# Design review: a minibinder against a MORN repeat variant

The target was a MORN repeat variant from Streptomycetaceae, possibly a single domain of it.

Target sequence: MTRVNVDDPELDAELDQSVTYQGRLFTGETYEENPRTRVVVAETTYRDGLEDGPTRGWYPDGEIEFEGTVERGLPKGVWRSWHRNGRLAEEKEFGGRQGGVVALRRWSEDGELVEERTFGD

Starting binder: MRRYELRDPSGRVVAEFRREDFKAAALISSDSPMTRADARAVMEEIADLANLSPVRLLTRSRKTGRFFLRLEGGYTVVVRYA

A model of the two together, with the target as the first chain:
């Protein structure tokens, strides 16, 4: 699978938001680096020019910050994020019309559930 | 000087913003090209106004001088940096 830095000059987006690499619709992964440390802080998956597959992000110190899945440009399933201390911070469930949020849960840094909501369609 | 758009999942512009609507945007727009960090700050401010969380998928169009930030619900913020 082709893996390309987000700042690669051959990687570009069209007006319709499709992504091309060297003039062709991109299939592969992109990665973003923290400019000071060069640590990878985000990865995104593309298929035929659209976000499709796993996406992940990290804090600059390497701890996971968020993780989720995209299907044809829209978030799908449960997206998770974590506090810097490694404890779960948030879950958002996507699956409503046009990729809307149907549920969310949030936790404090101490692991206490502090918000839980469900949304109607 | 309309460089800031909120688009719905079909790509239709549903709101436009001007530079004076954002104090942070005034600080960011002083130089070209805009950094990813600068673009994300402006775009997250727009996401806050729209009450939509970013999905953190930020891409750049060098051909058109635009950044795109994907939000929940399939919405997108579009910022012209040049």
């Amino acid at each position: 699978m082709t893996r390309v830095n987000v700042d690669d000059p051959e990687l570009d987006a069209e007006l319709d938001q499709s992504v091309t690499y060297q003039g062709r619709l991109f299939t592969g992964e992109t990665y973003e680096e923290n400019p000071r440390t060069r640590v990878v802080v985000a990865e995104t998956t593309y298929r035929d020019g659209l976000e499709d597959g796993p996406t992940r992000g990290w804090y600059p110190d390497g701890e996971i910050e968020f993780e989720g899945t995209v299907e044809r440009g829209l978030p799908k399933g449960v997206w998770r994020s974590w506090h810097r201390n490694g404890r779960l911070a948030e879950e958002k469930e996507f699956g409503g019309r046009q990729g809307g949020v149907v549920a969310l849960r949030r936790w404090s840094e101490d692991g206490e559930l502090v918000e839980e909501r469900t949304f109607g369609d | 000087m309309r460089r800031y758009e909120l688009r719905d999942p079909s790509g239709r512009v549903v709101a436009e913003f001007r530079r004076e609507d954002f104090k942070a945007a005034a600080l960011i727009s002083s130089d070209s090209p805009m950094t990813r960090a600068d673009a994300r700050a402006v775009m997250e401010e727009i996401a806050d106004l729209a009450n939509l969380s970013p999905v953190r998928l930020l891409t750049r169009s060098r051909k058109t001088g635009r950044f795109f930030l994907r939000l929940e619900g399939g919405y997108t913020v579009v910022v012209r940096y040049a």

All structures and binding outcomes here were computed predictions, not measurements.

## Strand 3 and its flanking loops

Trial 1 made T59L+R60Q in the binder's third strand. Thr59 had grazed target Ala13, Val19 and Tyr46, while Arg60 paired its backbone with Ala13. Predicted affinity fell relative to the starting design, which remained the parent. No reliable pose emerged to explain the loss.

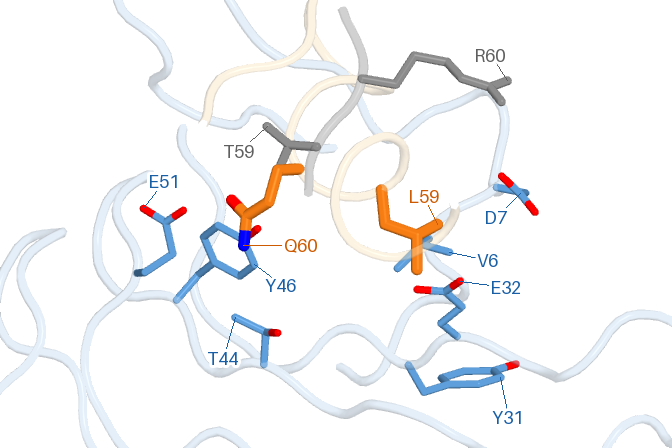
T59L+R60Q overlaid on the parent's pose near target Thr44 and Tyr46, with old side chains gray, new ones orange and target residues blue. Only one of the repeated predictions is pictured each time, with dashes for its possible hydrogen bonds; the discussion ignores those that don't recur across predictions.

Trial 2 made the loop edits L57N+R62K. Leu57 had rested against target Thr44 and Glu51, and Arg62 had hydrogen-bonded to target Asp7, Asp8, Leu11 and Asp12. Predicted affinity rose, and this became the parent. Asn57 hydrogen-bonded to target Thr44, Tyr46 and Glu51, while Lys62 engaged target Pro9 and Asp12. An amide plausibly suited that polar patch better than leucine, though neither edit was tested alone.

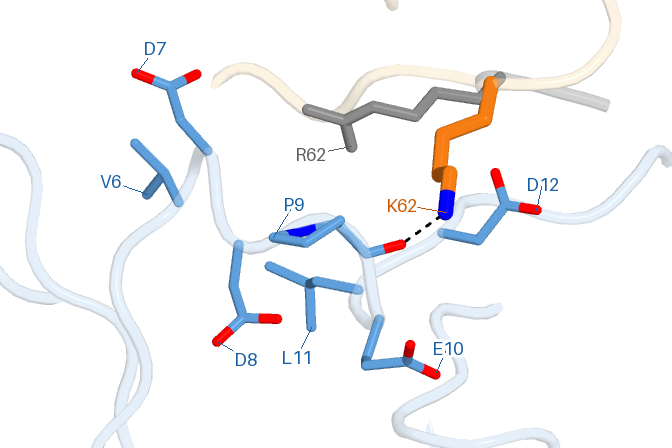
R62K beside the target stretch from Val6 to Asp12.

## Strand 4 and the loop before strand 3

Trial 3 made S53D+E72N. Ser53 had hydrogen-bonded to target Lys92, Glu72 had touched target Pro75, and both met target Phe94. The variant came out far behind in the prediction. It could not be placed reliably, leaving the cause unresolved.

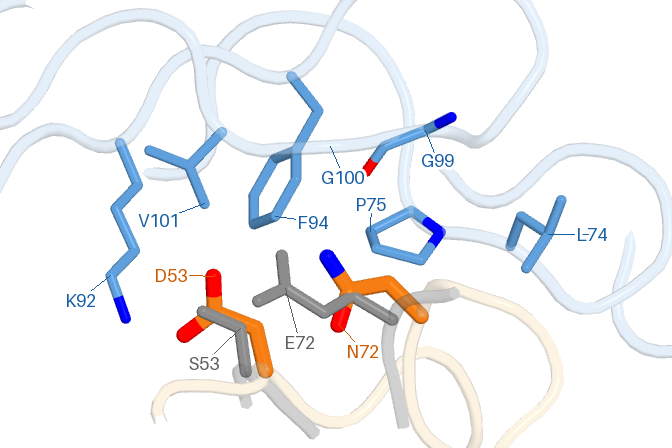
S53D+E72N overlaid on the parent's pose near target Pro75, Lys92 and Phe94.

Trial 4 made R60Q+R70P. Arg60 had paired with target Ala13, while Arg70, in strand 4, formed a salt bridge with target Glu51 and contacted Gln17 and Gly73. Predicted affinity was much lower, and the pose was uncertain. Proline lacks both a charge and a backbone NH, so it may have cost the bridge and distorted the strand.

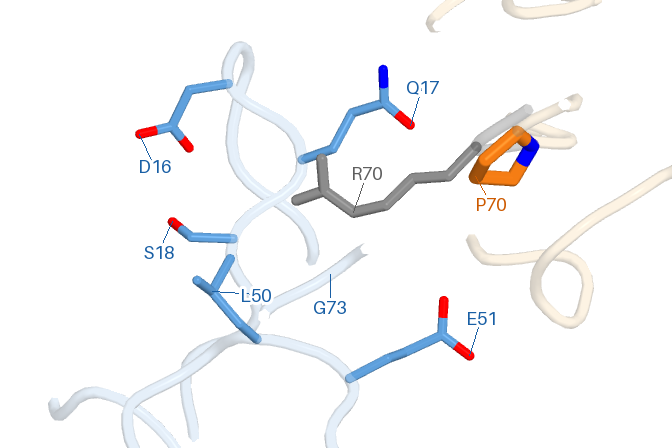
R70P near target Gln17, Glu51 and Gly73.

Trial 5 made G11K+R56S. Gly11 had no lasting contact, whereas Arg56 had a salt bridge to target Glu65 and lay against Phe66. The pair was predicted to boost binding greatly and was carried forward. Lys11 only brushed target Gln17, and Ser56 made similarly faint contacts. The binder shifted, however, bringing its Ser53 to target Glu90 and its Val55 to target Pro75. Removing a bulky arginine may have allowed better seating, but the edits were not separated.

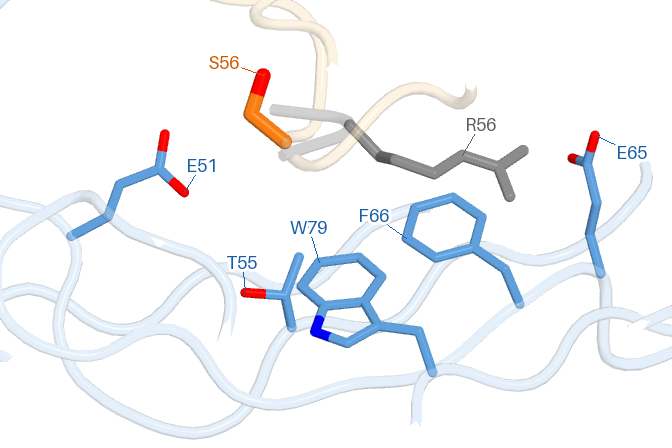
R56S near target Glu65, Phe66 and Trp79.

## Contacts around target Asp7, Glu14 and Glu51

Trial 6 made R36W+S61I. Arg36, in helix 1, had formed a salt bridge with target Asp7 and contacted Val6 and Glu32. Ser61 had hydrogen-bonded to the backbone of target Ala13. Predicted affinity fell sharply. Trp36 kept the same neighbors without the charge, and Ile61 touched target Leu15 instead. Binder Lys63 also lost its bridge to target Glu14, so weakened polar pairing was a likely cause.

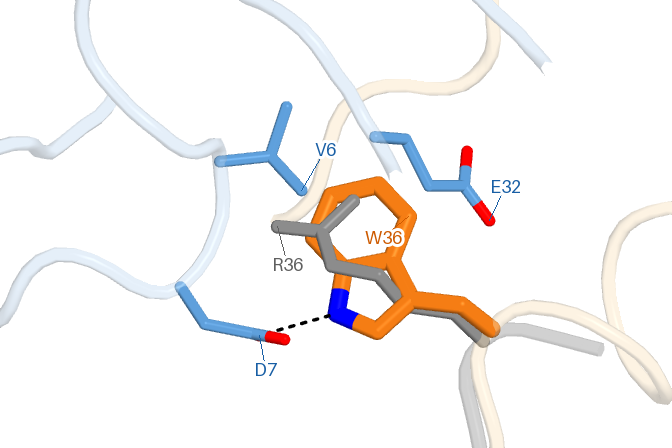
R36W with target Val6, Asp7 and Glu32.

Trial 7 made S56M+R60E. Ser56 had lightly touched target Glu51, Thr55, Phe66 and Trp79, and Arg60 had skimmed target Asp12 and Ala13. Predicted affinity was lower. Met56 reached target Glu51, Val70 and Gly73, and Glu60 paired backbones with Ala13, but binder Ser53 let go of target Glu90. Added bulk, or negative charge near an acidic surface, could have been responsible.

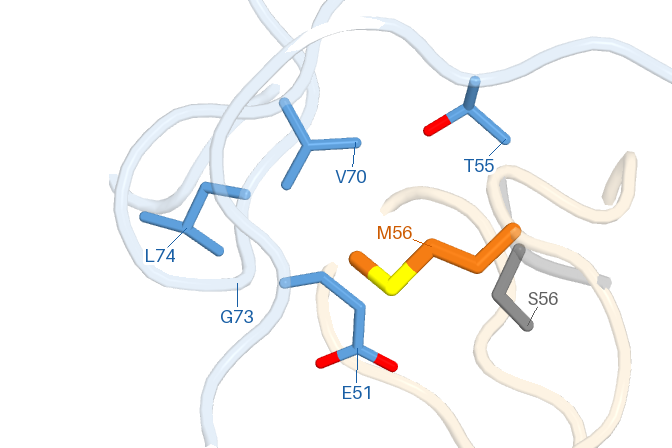
S56M near target Glu51, Val70 and Gly73.

Trial 8 made K63R+R70K, at residues that had formed salt bridges with target Glu14 and Glu51, respectively. The swap was predicted to diminish binding. Both bridges vanished, leaving Arg63 against target Leu15 and Lys70 against target Gln17. Side-chain reach and shape apparently mattered as well as charge.

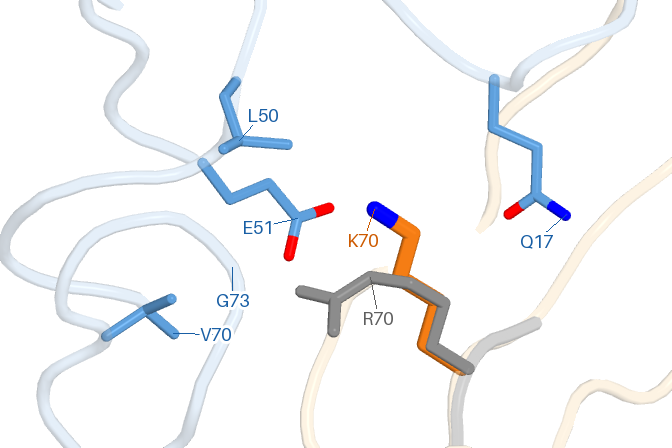
R70K with target Gln17, Glu51 and Gly73.

Trial 9 made R3T+R70P. Arg3 had no persistent target partner, while Arg70 had engaged target Gln17, Glu51 and Gly73. Predicted affinity fell steeply. Thr3 stayed out of contact, and Pro70 only grazed Glu51. As in trial 4, the proline was the likelier cause.

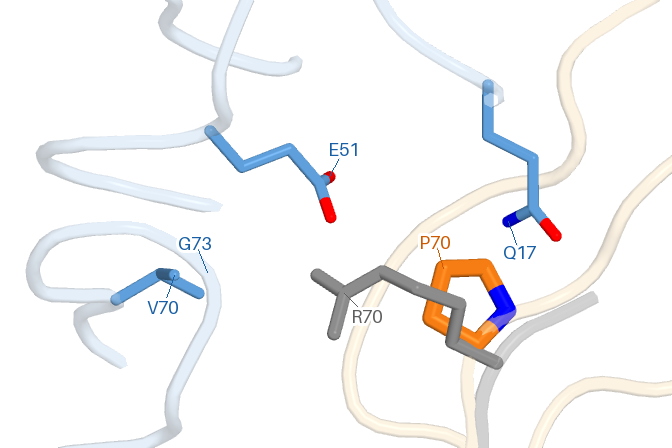
R70P beside target Gln17, Glu51 and Val70.

Trial 10 made E44L+K62P. Glu44 had sat near the like-charged target Glu65, and Lys62 had hydrogen-bonded to target Leu11 and Asp12. The prediction put this variant far behind, with no dependable pose. Proline may have disrupted the loop's hydrogen bonding, masking any benefit from relieved repulsion.

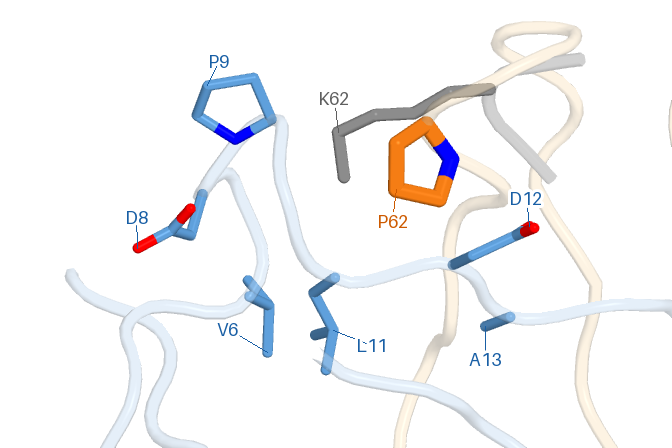
K62P near target Leu11 and Asp12.

## Strand 3, helix 1 and neighboring positions

Trial 11 made R60I, replacing an arginine that only skimmed target Asp12 and Ala13. Predicted affinity was higher, and the variant became the parent. Ile60 formed a backbone hydrogen bond with Ala13, and binder Arg36 gained a salt bridge to target Glu32. Beta-branching may have steadied the strand, since Glu60 had made the same backbone bond in a losing pair.

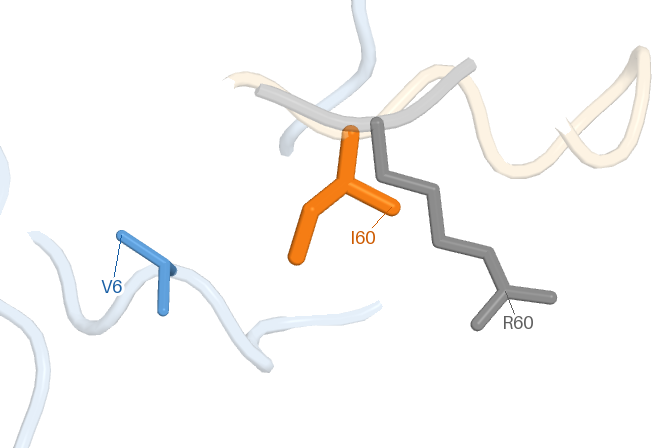
R60I with target Val6.

Trial 12 made R36Q+F68Y. Arg36 had bridged target Asp7 and Glu32, and Phe68 had leaned on target Gln17. Predicted affinity was far lower. Gln36 kept only a hydrogen bond to Asp7, while Tyr68 still met Gln17. The missing charge probably contributed.

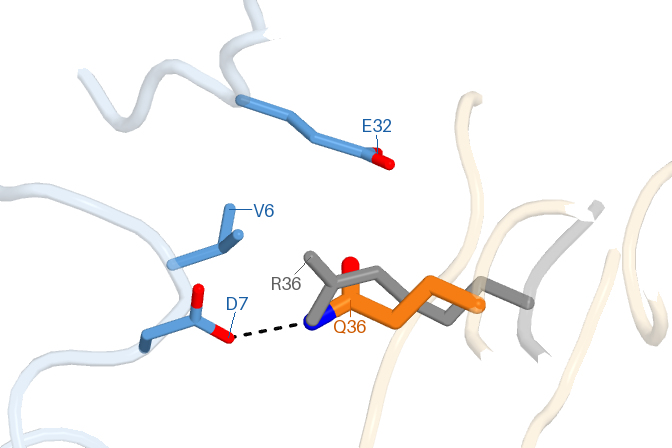
R36Q near target Val6, Asp7 and Glu32.

Trial 13 made K63E+R70K. Lys63 had contacted target Asp12 and bridged to Glu14, while Arg70 held target Glu51 and Gly73. This pair came out behind in the prediction. Glu63 placed negative charge beside Asp12 and Glu14, and Lys70 again touched only target Gln17. Repulsion and lost salt bridges were both plausible costs.

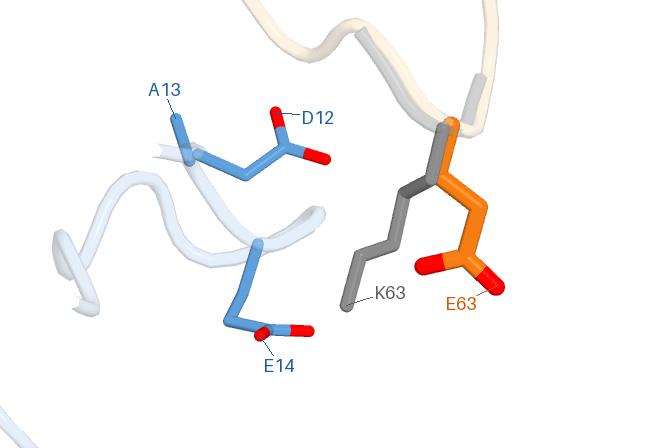
K63E beside target Asp12, Ala13 and Glu14.

Trial 14 made R36Q alone, at the arginine bridging target Asp7 and Glu32. Predicted affinity fell. Gln36 hydrogen-bonded to Asp7, apparently a poor substitute for the salt bridges. The larger drop in trial 12 suggested that F68Y added a cost there, which its contact did not explain.

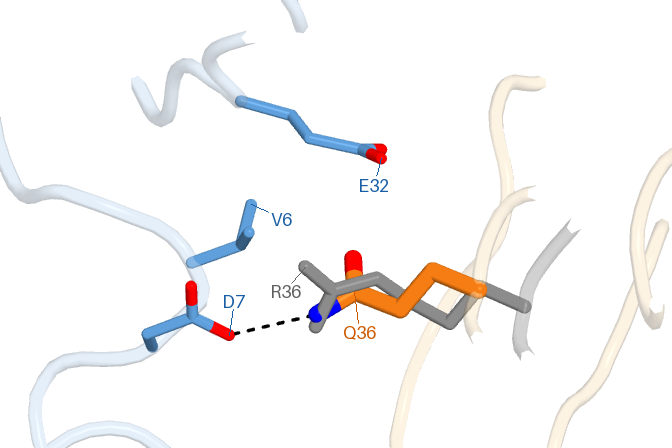
R36Q with target Asp7 and Glu32.

Trial 15 made I60V, where isoleucine had paired backbones with target Ala13. Predicted affinity was essentially unchanged, and the parent kept Ile60. Val60 preserved the pairing, consistent with either beta-branched residue supporting the strand.

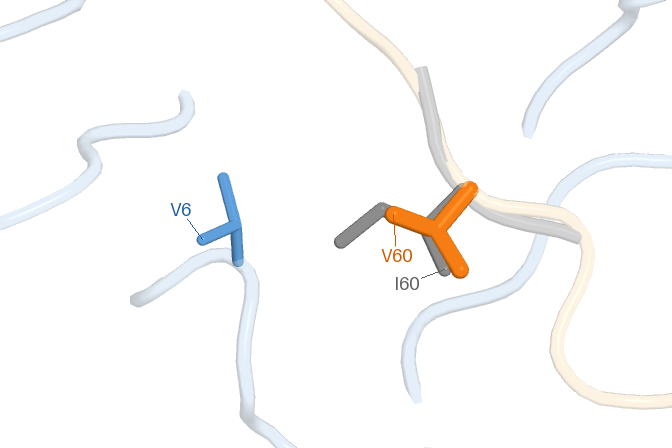
I60V with target Val6.

Trial 16 made R36Q+A37K. Arg36 had paired with target Asp7 and Glu32, and Ala37 had no stable contact. The edits were predicted to diminish binding greatly. Gln36 again reached only Asp7, and Lys37 found no partner. The loss exceeded that of R36Q alone, suggesting an indirect cost from Lys37. Binder Ser53 and Arg70 also lost hydrogen bonds.

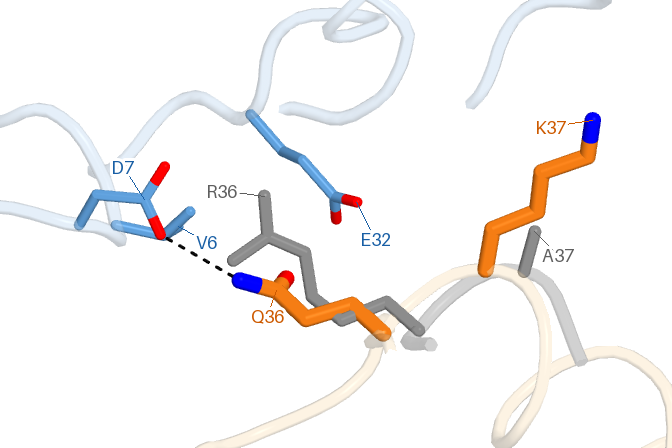
R36Q+A37K near target Val6, Asp7 and Glu32.

## The patch at target Pro75 and Trp79

Trial 17 made V55R, at a valine nestled against target Pro75 and Trp79. Predicted affinity fell a long way. Arg55 kept Trp79 and gained a salt bridge to target Glu90, but lost Pro75 and approached target Lys92. Poorer packing and repulsion likely outweighed the new bridge.

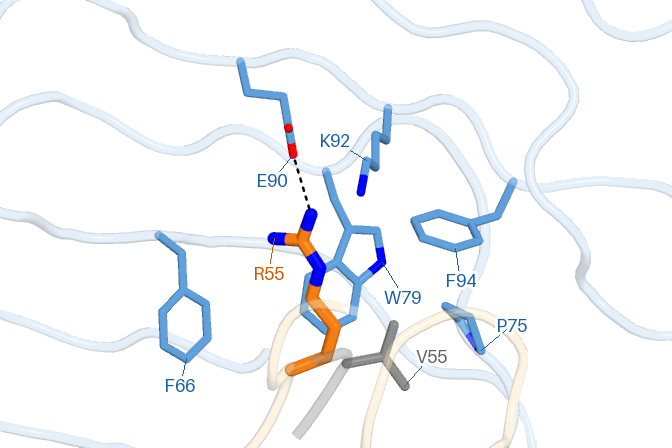
V55R among target Pro75, Trp79, Glu90 and Lys92.

## The whole interface

The best design came from trial 11 and carried G11K+R56S+L57N+R60I+R62K. Its predicted affinity was far higher than the starting binder's, and its interface was modelled with confidence.

Final binder: MRRYELRDPSKRVVAEFRREDFKAAALISSDSPMTRADARAVMEEIADLANLSPVSNLTISKKTGRFFLRLEGGYTVVVRYA

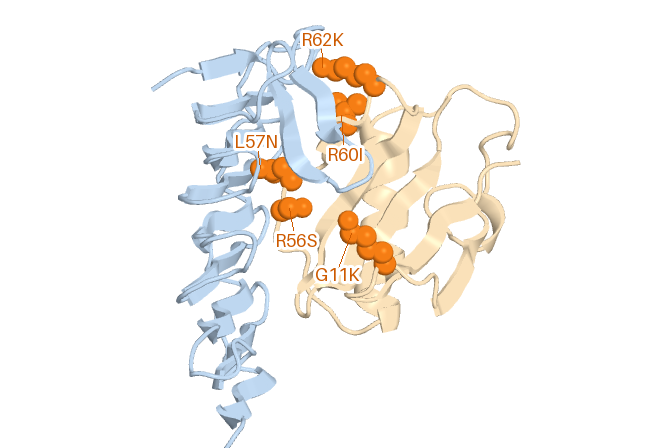
The final complex, with the target pale blue, the binder pale orange and side chains changed from the start as orange spheres.

The predictions favored positive side chains matched to the target's acids: binder Arg36 at Asp7 and Glu32, binder Lys63 at Glu14, and binder Arg70 at Glu51. Of these, only Arg36 was tested alone. They also favored a beta-branched residue at binder position 60, pairing backbones with target Ala13, and a compact hydrophobic residue at 55 against target Pro75 and Trp79.

Paired edits gave less direct support for a small residue at binder position 56, a hydrogen-bonding amide at 57 near target Thr44, and lysine at 62 along the target backbone. The same caution applied to keeping binder Ser53 and Glu72 beside target Lys92.

The predictions argued against removing the charge at binder position 36 or putting arginine at 55. Designs with proline at 62 or 70, an acid at 63, or lysine and arginine exchanged at 63 and 70 also came out behind.